Engineer: The target is bacterial 6,7-dimethyl-8-ribityllumazine synthase: MLNIIEGNLKINESNKFAIVVSRFNEFITEKLLDGCIQTLANNGIEMKHVDIIKVPGTFEIPTMAGNLVDLEKYSAIICLGCVVRGETSHYDHICNAVSNEICRLGTESRIPVIFGILTCENIGQAMDRAGGSKGNKGSESALAAIEMVNLLKDIKIVCLS

The starting design is a 63-residue minibinder: DVANFRTAEEVIAFAVRFLKRKRPTSSAAYLQADFDSLVQLGYELTGKPKSYFEAEIRRRLAQ

Predicted starting complex, target first:
């Protein structure tokens, strides 16, 4: 018998969300933010329970996310950004540093810290994933946040019994 | 907004709409970064020179 535990999308009114969004490549990141906000709203989250924090660039996201975790106010942190490969290895350094730190924040903090950052070879790929032909990473990140909040709550109930 | 552009005119029109909307509330540095990225997008999608997109976008922003 398989014991499968999955997070649903039912919202508790006490859940609060923070969105940390970078301003660099804003014509892309605002589409991620819009998708994220619309998806949270469509799943019953009132906007008074959502804080939106804008930071200069993707490299500043982990610092802000860590400070928001420390406030102990949020059920989840959603990180939205866009890094497009340039001519140098700067792309790899940013993507690795940010990915590793966001992963670490999630594992250490007891709340989901969602990696909704596009890491793309070119701007067209980023546009495709910010409401284009490949969907919206911001929308997907909102769903992941809701699912993980509920899953973490459920495992404390189901797995302790 | 159309995220899946196909022509130079589509990129230019989007860029002008976006930059005009952001100009009152965004710093010059952020606007320049967006401008450069939108010019690069135009080049990536169409193969027309970046200078073509720079000129066309700037011309329409000045109107």
């Amino acid at each position: 018998m398989l014991n499968i535990i999955e997070g649903n999308l039912k919202i508790n009114e006490s859940n609060k969300f923070a969105i940390v969004v970078s301003r660099f490549n804003e014509f892309i990141t605002e589409k991620l933010l819009d998708g994220c906000i619309q998806t949270l709203a469509n799943n019953g989250i009132e906007m008074k329970h959502v804080d939106i924090i804008k930071v200069p660039g993707t490299f500043e996201i982990p610092t802000m996310a860590g400070n928001l975790v420390d406030l102990e106010k949020y059920s989840a942190i959603i990180c939205l950004g866009c890094v497009v490969r340039g001519e140098t290895s700067h792309y790899d350094h940013i993507c690795n540093a940010v990915s590793n730190e966001i992963c670490r924040l999630g594992t250490e903090s007891r709340i989901p810290v969602i990696f909704g950052i596009l890491t793309c070879e070119n701007i067209g790929q980023a546009m495709d994933r910010a409401g284009g032909s490949k969907g919206n990473k911001g929308s997907e990140s909102a769903l992941a946040a809701i699912e993980m909040v509920n899953l973490l709550k459920d495992i404390k109930i189901v797995c302790l019994s | 907004d159309v995220a899946n552009f196909r022509t130079a005119e589509e990129v230019i029109a989007f860029a002008v709409r976006f930059l005009k909307r952001k100009r009152p509330t965004s710093s010059a540095a952020y606007l320049q970064a967006d401008f450069d990225s939108l010019v690069q997008l135009g080049y990536e999608l169409t193969g027309k020179p970046k200078s073509y997109f720079e000129a066309e976008i700037r011309r329409r922003l000045a109107q």

Where do they meet?

Analyst: Two binder helices cover a hydrophobic patch made of target Phe27, Ile123 and Met127. Beside it lie the target's Arg23 to Asn25 loop and the acidic Glu26 and Glu30. The structures, and each mutation's effect on binding, are computed rather than measured.

Engineer: What does Asp34Asn do to the starting binder?

Analyst: Predicted binding is reduced. Asp34, on the second helix, hydrogen-bonds to the backbone of target Glu26 despite their like charges. Asparagine removes that repulsion, yet the variant cannot be placed reliably, so contacts don't explain the drop.

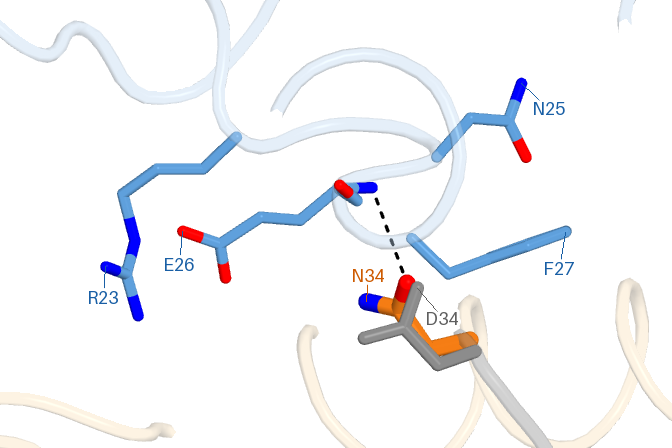
Asp34Asn near target Asn25, Glu26 and Phe27, with the old side chain gray, the new one orange and target residues blue. Each close-up shows one of several predicted models, with close polar atoms joined by dashes; the text follows the consensus of the predictions, so the two can differ.

Engineer: And Asp34Asn + Leu38Phe?

Analyst: Predicted affinity is much lower than the start's. Binder Leu38 originally rests against target Phe27, and no dependable binding mode remains. A bulky ring may crowd that spot, compounding the cost of Asp34Asn.

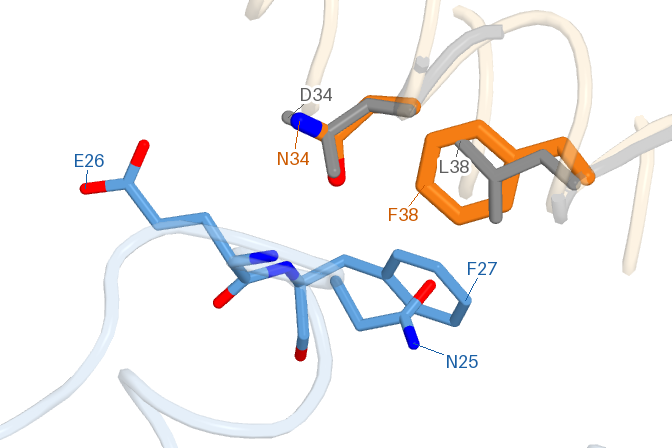
Asp34Asn + Leu38Phe laid onto the earlier pose, beside target Asn25, Glu26 and Phe27.

Engineer: What about Ala33Gln + Asp34Asn?

Analyst: Predicted binding is improved, and this becomes the current lead. Ala33 only touched target Phe24, whereas Gln33 also hydrogen-bonds to the backbone and side chain of target Asn25. Asn34 keeps the backbone bond to target Glu26, and binder Tyr30 gains a bond to that residue, though binder Lys22 loses its salt bridges. Since Asp34Asn alone hurts, the glutamine probably makes the difference.

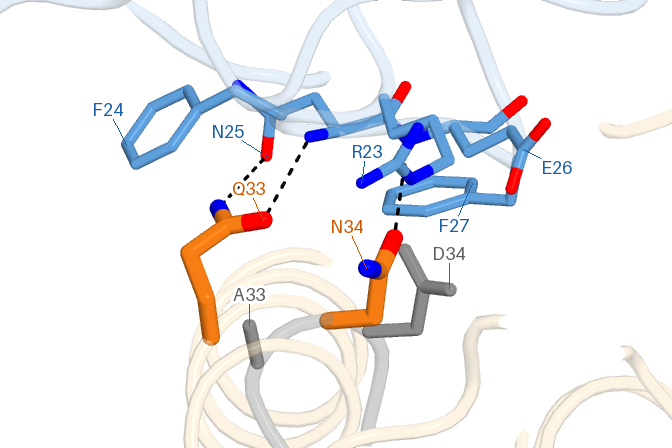
Ala33Gln + Asp34Asn beside target Phe24, Asn25 and Glu26.

Engineer: How does Gln40Arg + Glu44Phe compare with that lead?

Analyst: It sharply reduces predicted binding. In the lead, both second-helix residues touch target Ile123, and Glu44 hydrogen-bonds to the backbone of target Ile123 and Gly124. The variant has no trustworthy placement. Phenylalanine cannot make those bonds, but either mutation could be responsible.

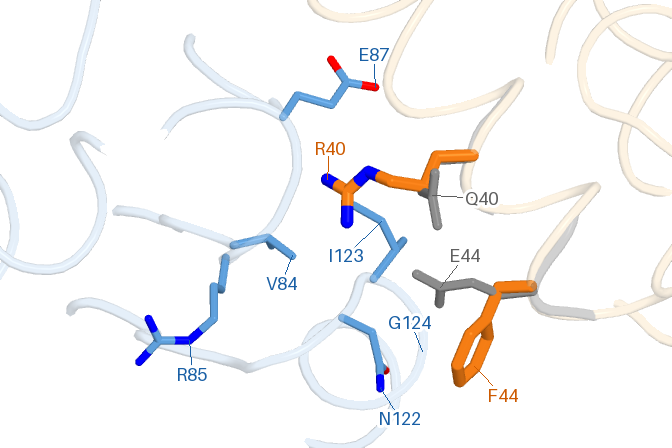
Gln40Arg + Glu44Phe laid onto the earlier pose, near target Asn122, Ile123 and Gly124.

Engineer: On the first helix, what does Arg21His do?

Analyst: Predicted affinity is lower. Arg21 forms a salt bridge with target Glu30, while the shorter, mostly neutral histidine finds no lasting partner. Binder Lys22 regains a bridge to target Glu26, apparently too little to compensate.

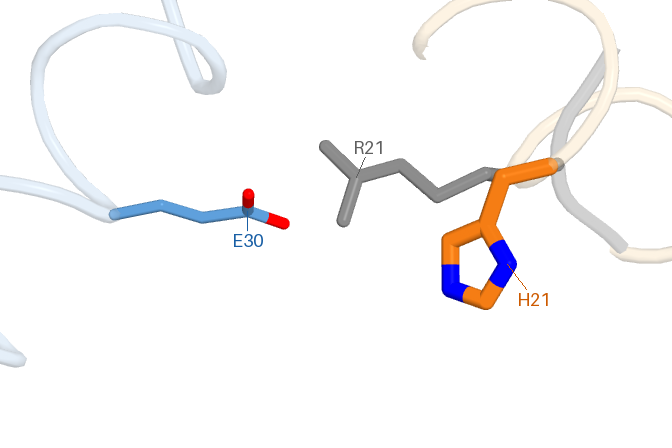
Arg21His beside target Glu30.

Engineer: And Leu38Met + Leu41His?

Analyst: Predicted binding is greatly reduced. These second-helix leucines cover target Phe27 and Ile123, and with both replaced the binder's position is uncertain. A flexible chain and a polar ring may fit this greasy patch poorly, though their effects can't be separated.

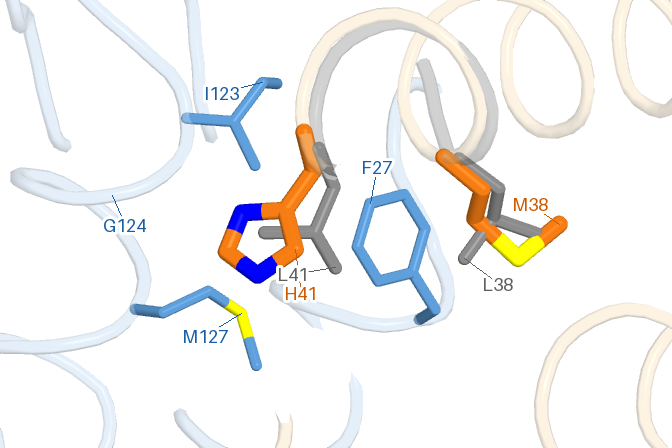
Leu38Met + Leu41His laid onto the earlier pose, near target Phe27, Ile123 and Met127.

Engineer: What happens with Leu41Phe?

Analyst: Predicted binding is essentially unchanged, so the lead keeps leucine. The ring retains the contact with target Ile123 and reaches target Met127, and binder Lys22 recovers its salt bridges. There seems to be room for a larger hydrophobe, with no clear benefit.

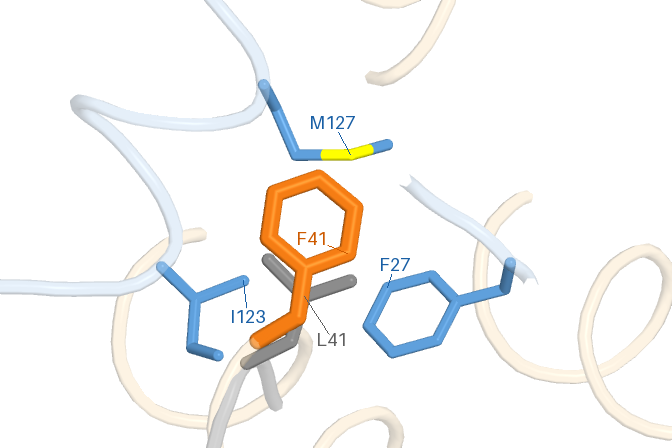
Leu41Phe among target Phe27, Ile123 and Met127.

Engineer: How does Gln33Ser fare?

Analyst: It lowers predicted affinity. Serine still touches target Phe24 but loses the hydrogen bonds to target Asn25, presumably because it is too short. The binder's Arg23 also ends up near the target's Arg23, a possible repulsion.

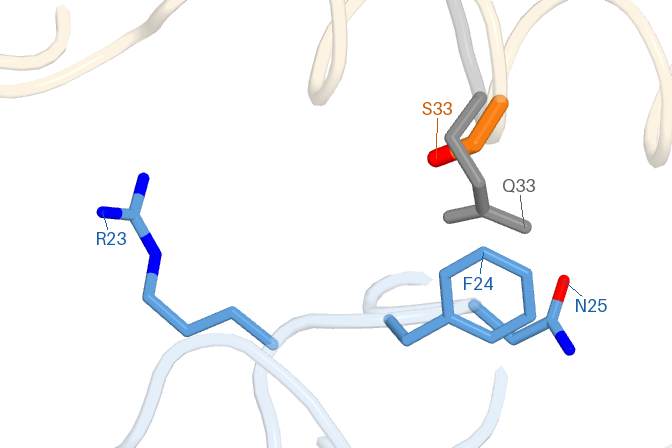
Gln33Ser beside target Arg23, Phe24 and Asn25.

Engineer: And Ser37Gly, in the second helix?

Analyst: Predicted affinity is higher, making this the current lead. Serine hydrogen-bonded to target Asn25 and touched target Phe27, while glycine only grazes the surface. However, binder Asn34 now lies against Phe27, and binder Lys22 bridges to target Glu26. Removing the side chain may let its neighbours settle better.

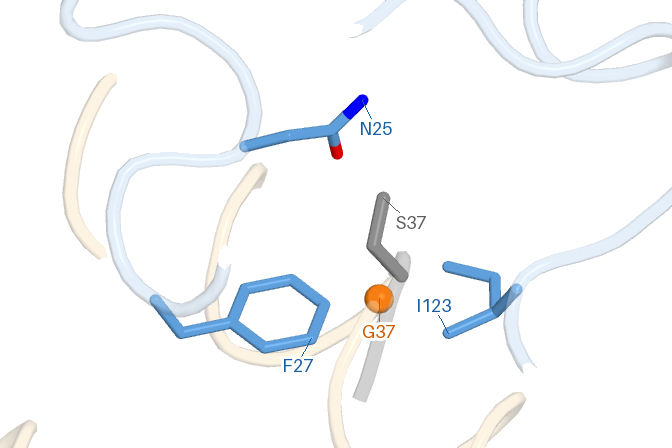
Ser37Gly near target Asn25, Phe27 and Ile123.

Engineer: What about Leu38Gly next door?

Analyst: Predicted binding is reduced. Leucine's contact with target Phe27 disappears, glycine just brushes target Ile123, and the binder sits differently. That suggests Leu38 helps set the orientation.

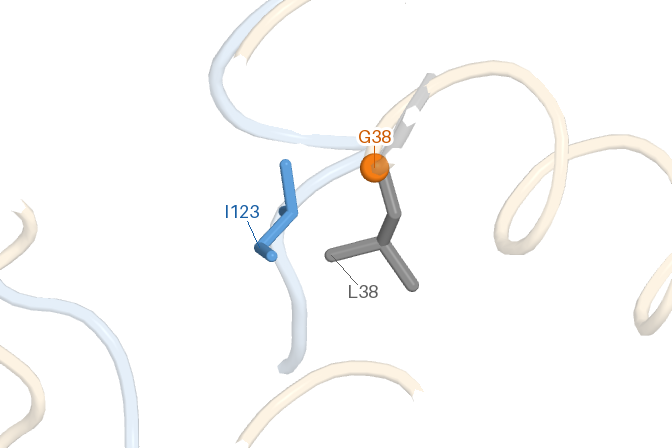
Leu38Gly near target Ile123, with the old binder laid onto the new pose.

Engineer: What does Tyr30Asp + Gln40Glu do?

Analyst: It improves predicted binding, and both mutations join the current lead. Binder Tyr30 lay against target Arg23 and Glu26, hydrogen-bonding to the latter. Aspartate instead forms a salt bridge with that arginine, while Glu40 keeps glutamine's contact with target Ile123. The charge pair is a plausible cause, but neither mutation appears alone.

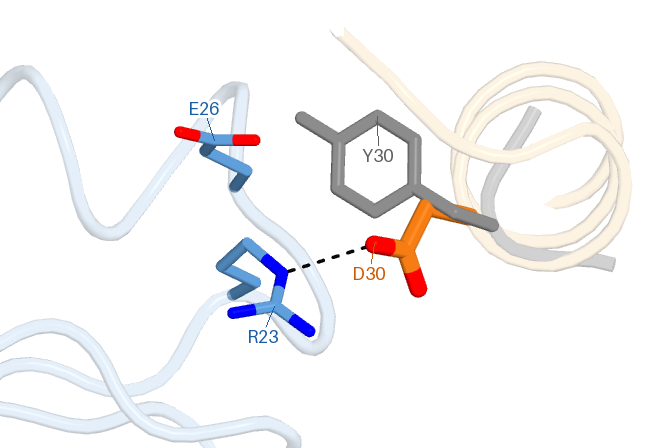
Tyr30Asp beside target Arg23 and Glu26.

Engineer: And Phe18Val?

Analyst: Predicted affinity is far lower. From the first helix, Phe18 spans target Glu26, Phe27 and Glu30, and with valine no convincing complex emerges. A small branched side chain probably cannot cover the same surface.

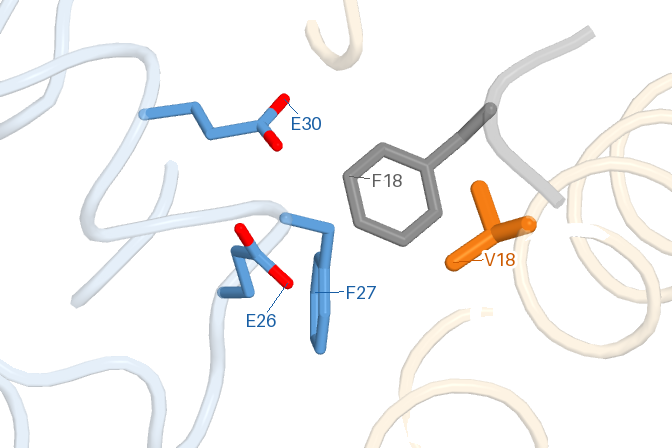
Phe18Val near target Glu26, Phe27 and Glu30.

Engineer: How about Gln33Phe?

Analyst: Predicted binding is strongly reduced, and the binder's placement becomes unreliable. Phenylalanine cannot reproduce glutamine's hydrogen bonds to target Asn25. Together with the serine result, this suggests the position needs both reach and polarity.

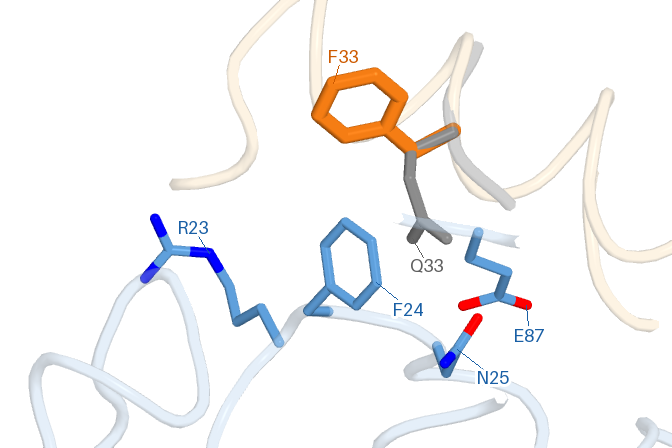
Gln33Phe laid onto the earlier pose, near target Arg23, Phe24 and Asn25.

Engineer: In the binder's N-terminal loop, what does Phe5Pro do?

Analyst: This variant has higher predicted affinity and becomes the current lead. Proline gives up most of phenylalanine's contact with target Met127. Meanwhile, the backbone of binder Ala3 gains a hydrogen bond to target Lys31, and binder Asn4 bonds to the backbone of target Gly131. Proline's rigidity may hold the loop in a suitable shape.

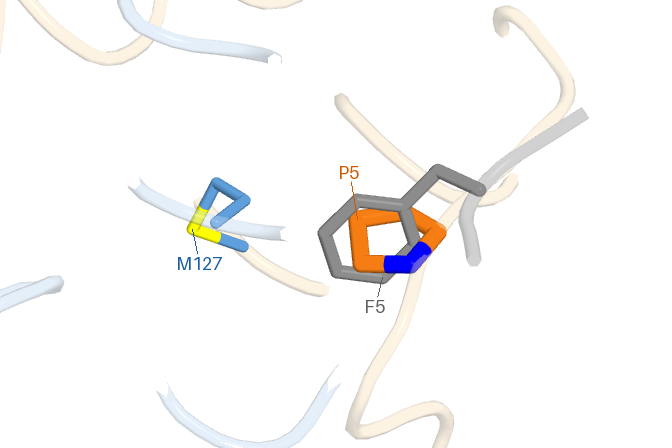
Phe5Pro beside target Met127.

Engineer: And Gln33Phe + Leu41Val?

Analyst: Predicted affinity is much lower. The original residues engage the target's Asn25 loop and its Ile123 and Met127, while the variant has no well-defined fit. Gln33Phe was already damaging alone, so valine's share is unknown.

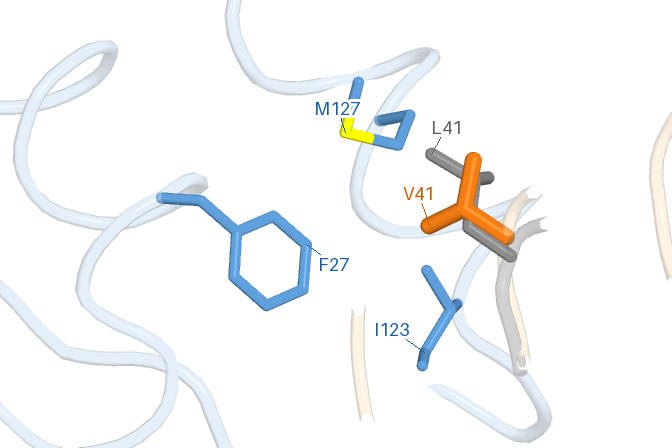
Leu41Val near target Phe27, Ile123 and Met127.

Engineer: What happens with Ala3Phe + Asn34Gln?

Analyst: There is a large reduction in predicted binding. Phe3 keeps the bond to target Lys31 and adds packing there. Gln34 retains the backbone bonds to target Glu26 and Phe27 and adds another to target Arg23. It no longer packs against Phe27, and binder Asn4 releases target Gly131, but these losses hardly explain so big a drop.

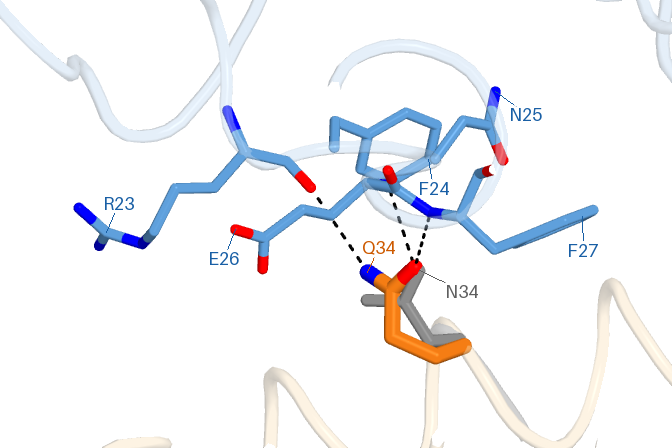
Asn34Gln beside target Arg23, Asn25, Glu26 and Phe27.

Engineer: How does Arg21Tyr + Asn34Arg do?

Analyst: Predicted affinity is far lower, with no credible arrangement of the complex. Tyrosine cannot keep the salt bridge to target Glu30, and arginine may be too long for asparagine's place against the backbone of target Glu26 and Phe27. Either could account for it.

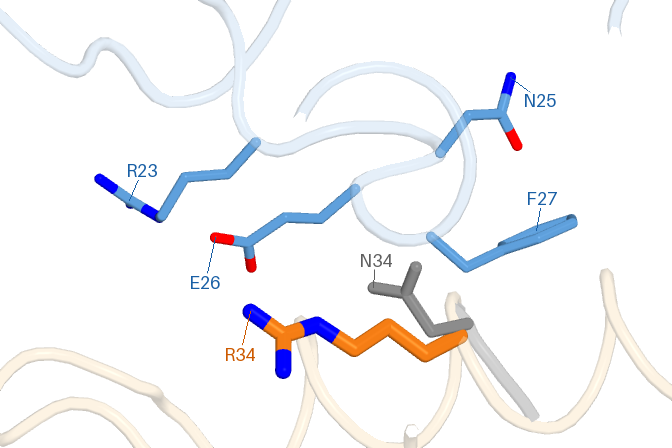
Asn34Arg laid onto the earlier pose, near target Asn25, Glu26 and Phe27.

Engineer: And Phe14Asp + Gln33Tyr?

Analyst: Predicted binding is greatly reduced. Phe14, on the first helix, contacts target Phe27, Lys31 and Met127, whereas aspartate holds none of them. Tyr33 touches target Phe24 without bonding to Asn25, and the binder's N-terminal loop loses its hydrogen bonds to the target. Both mutations plausibly contribute.

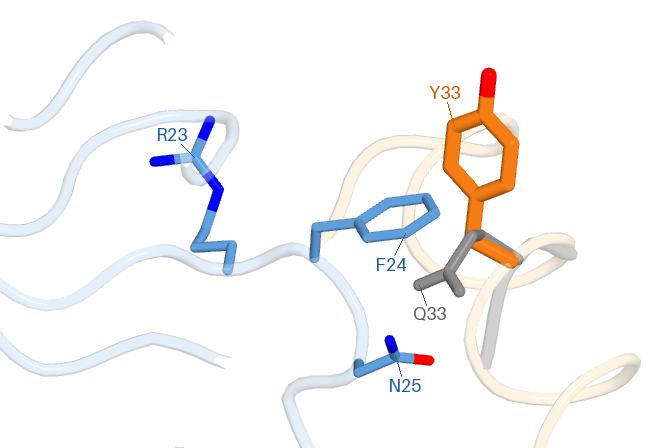
Gln33Tyr beside target Arg23, Phe24 and Asn25.

Engineer: Which design comes out best overall?

Analyst: The one carrying Phe5Pro + Tyr30Asp + Ala33Gln + Asp34Asn + Ser37Gly + Gln40Glu. Its predicted affinity is far higher than the start's, and its interface is modelled with confidence. Its sequence is: DVANPRTAEEVIAFAVRFLKRKRPTSSAADLQQNFDGLVELGYELTGKPKSYFEAEIRRRLAQ

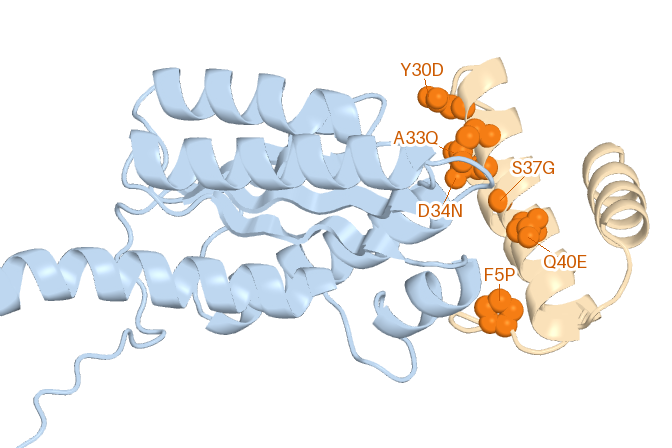
The final complex, with the target pale blue, the binder pale orange and side chains that differ from the start as orange spheres.

Engineer: So what does this target want from a binder?

Analyst: The predictions favor hydrophobic cover over target Phe27, Ile123 and Met127, supplied by binder Phe14, Phe18, Leu38 and either leucine or phenylalanine at 41. Around it, they favor polar side chains that reach the target's backbone: binder Gln33 at Asn25, Asn34 at Glu26 and Phe27 when Gln33 accompanies it, and Glu44 at Ile123 and Gly124. Charges pair at the edge, binder Arg21 with target Glu30 and binder Asp30 with target Arg23. Binder Gly37 and Pro5 appear to help through their neighbours.

They argue against shrinking binder Phe18 or Leu38, removing the charge at 21, or putting serine or an aromatic ring at 33. Aspartate at 14, longer side chains at 34, histidine at 41 and phenylalanine at 44 also look unfavorable, though that evidence comes only from paired mutations.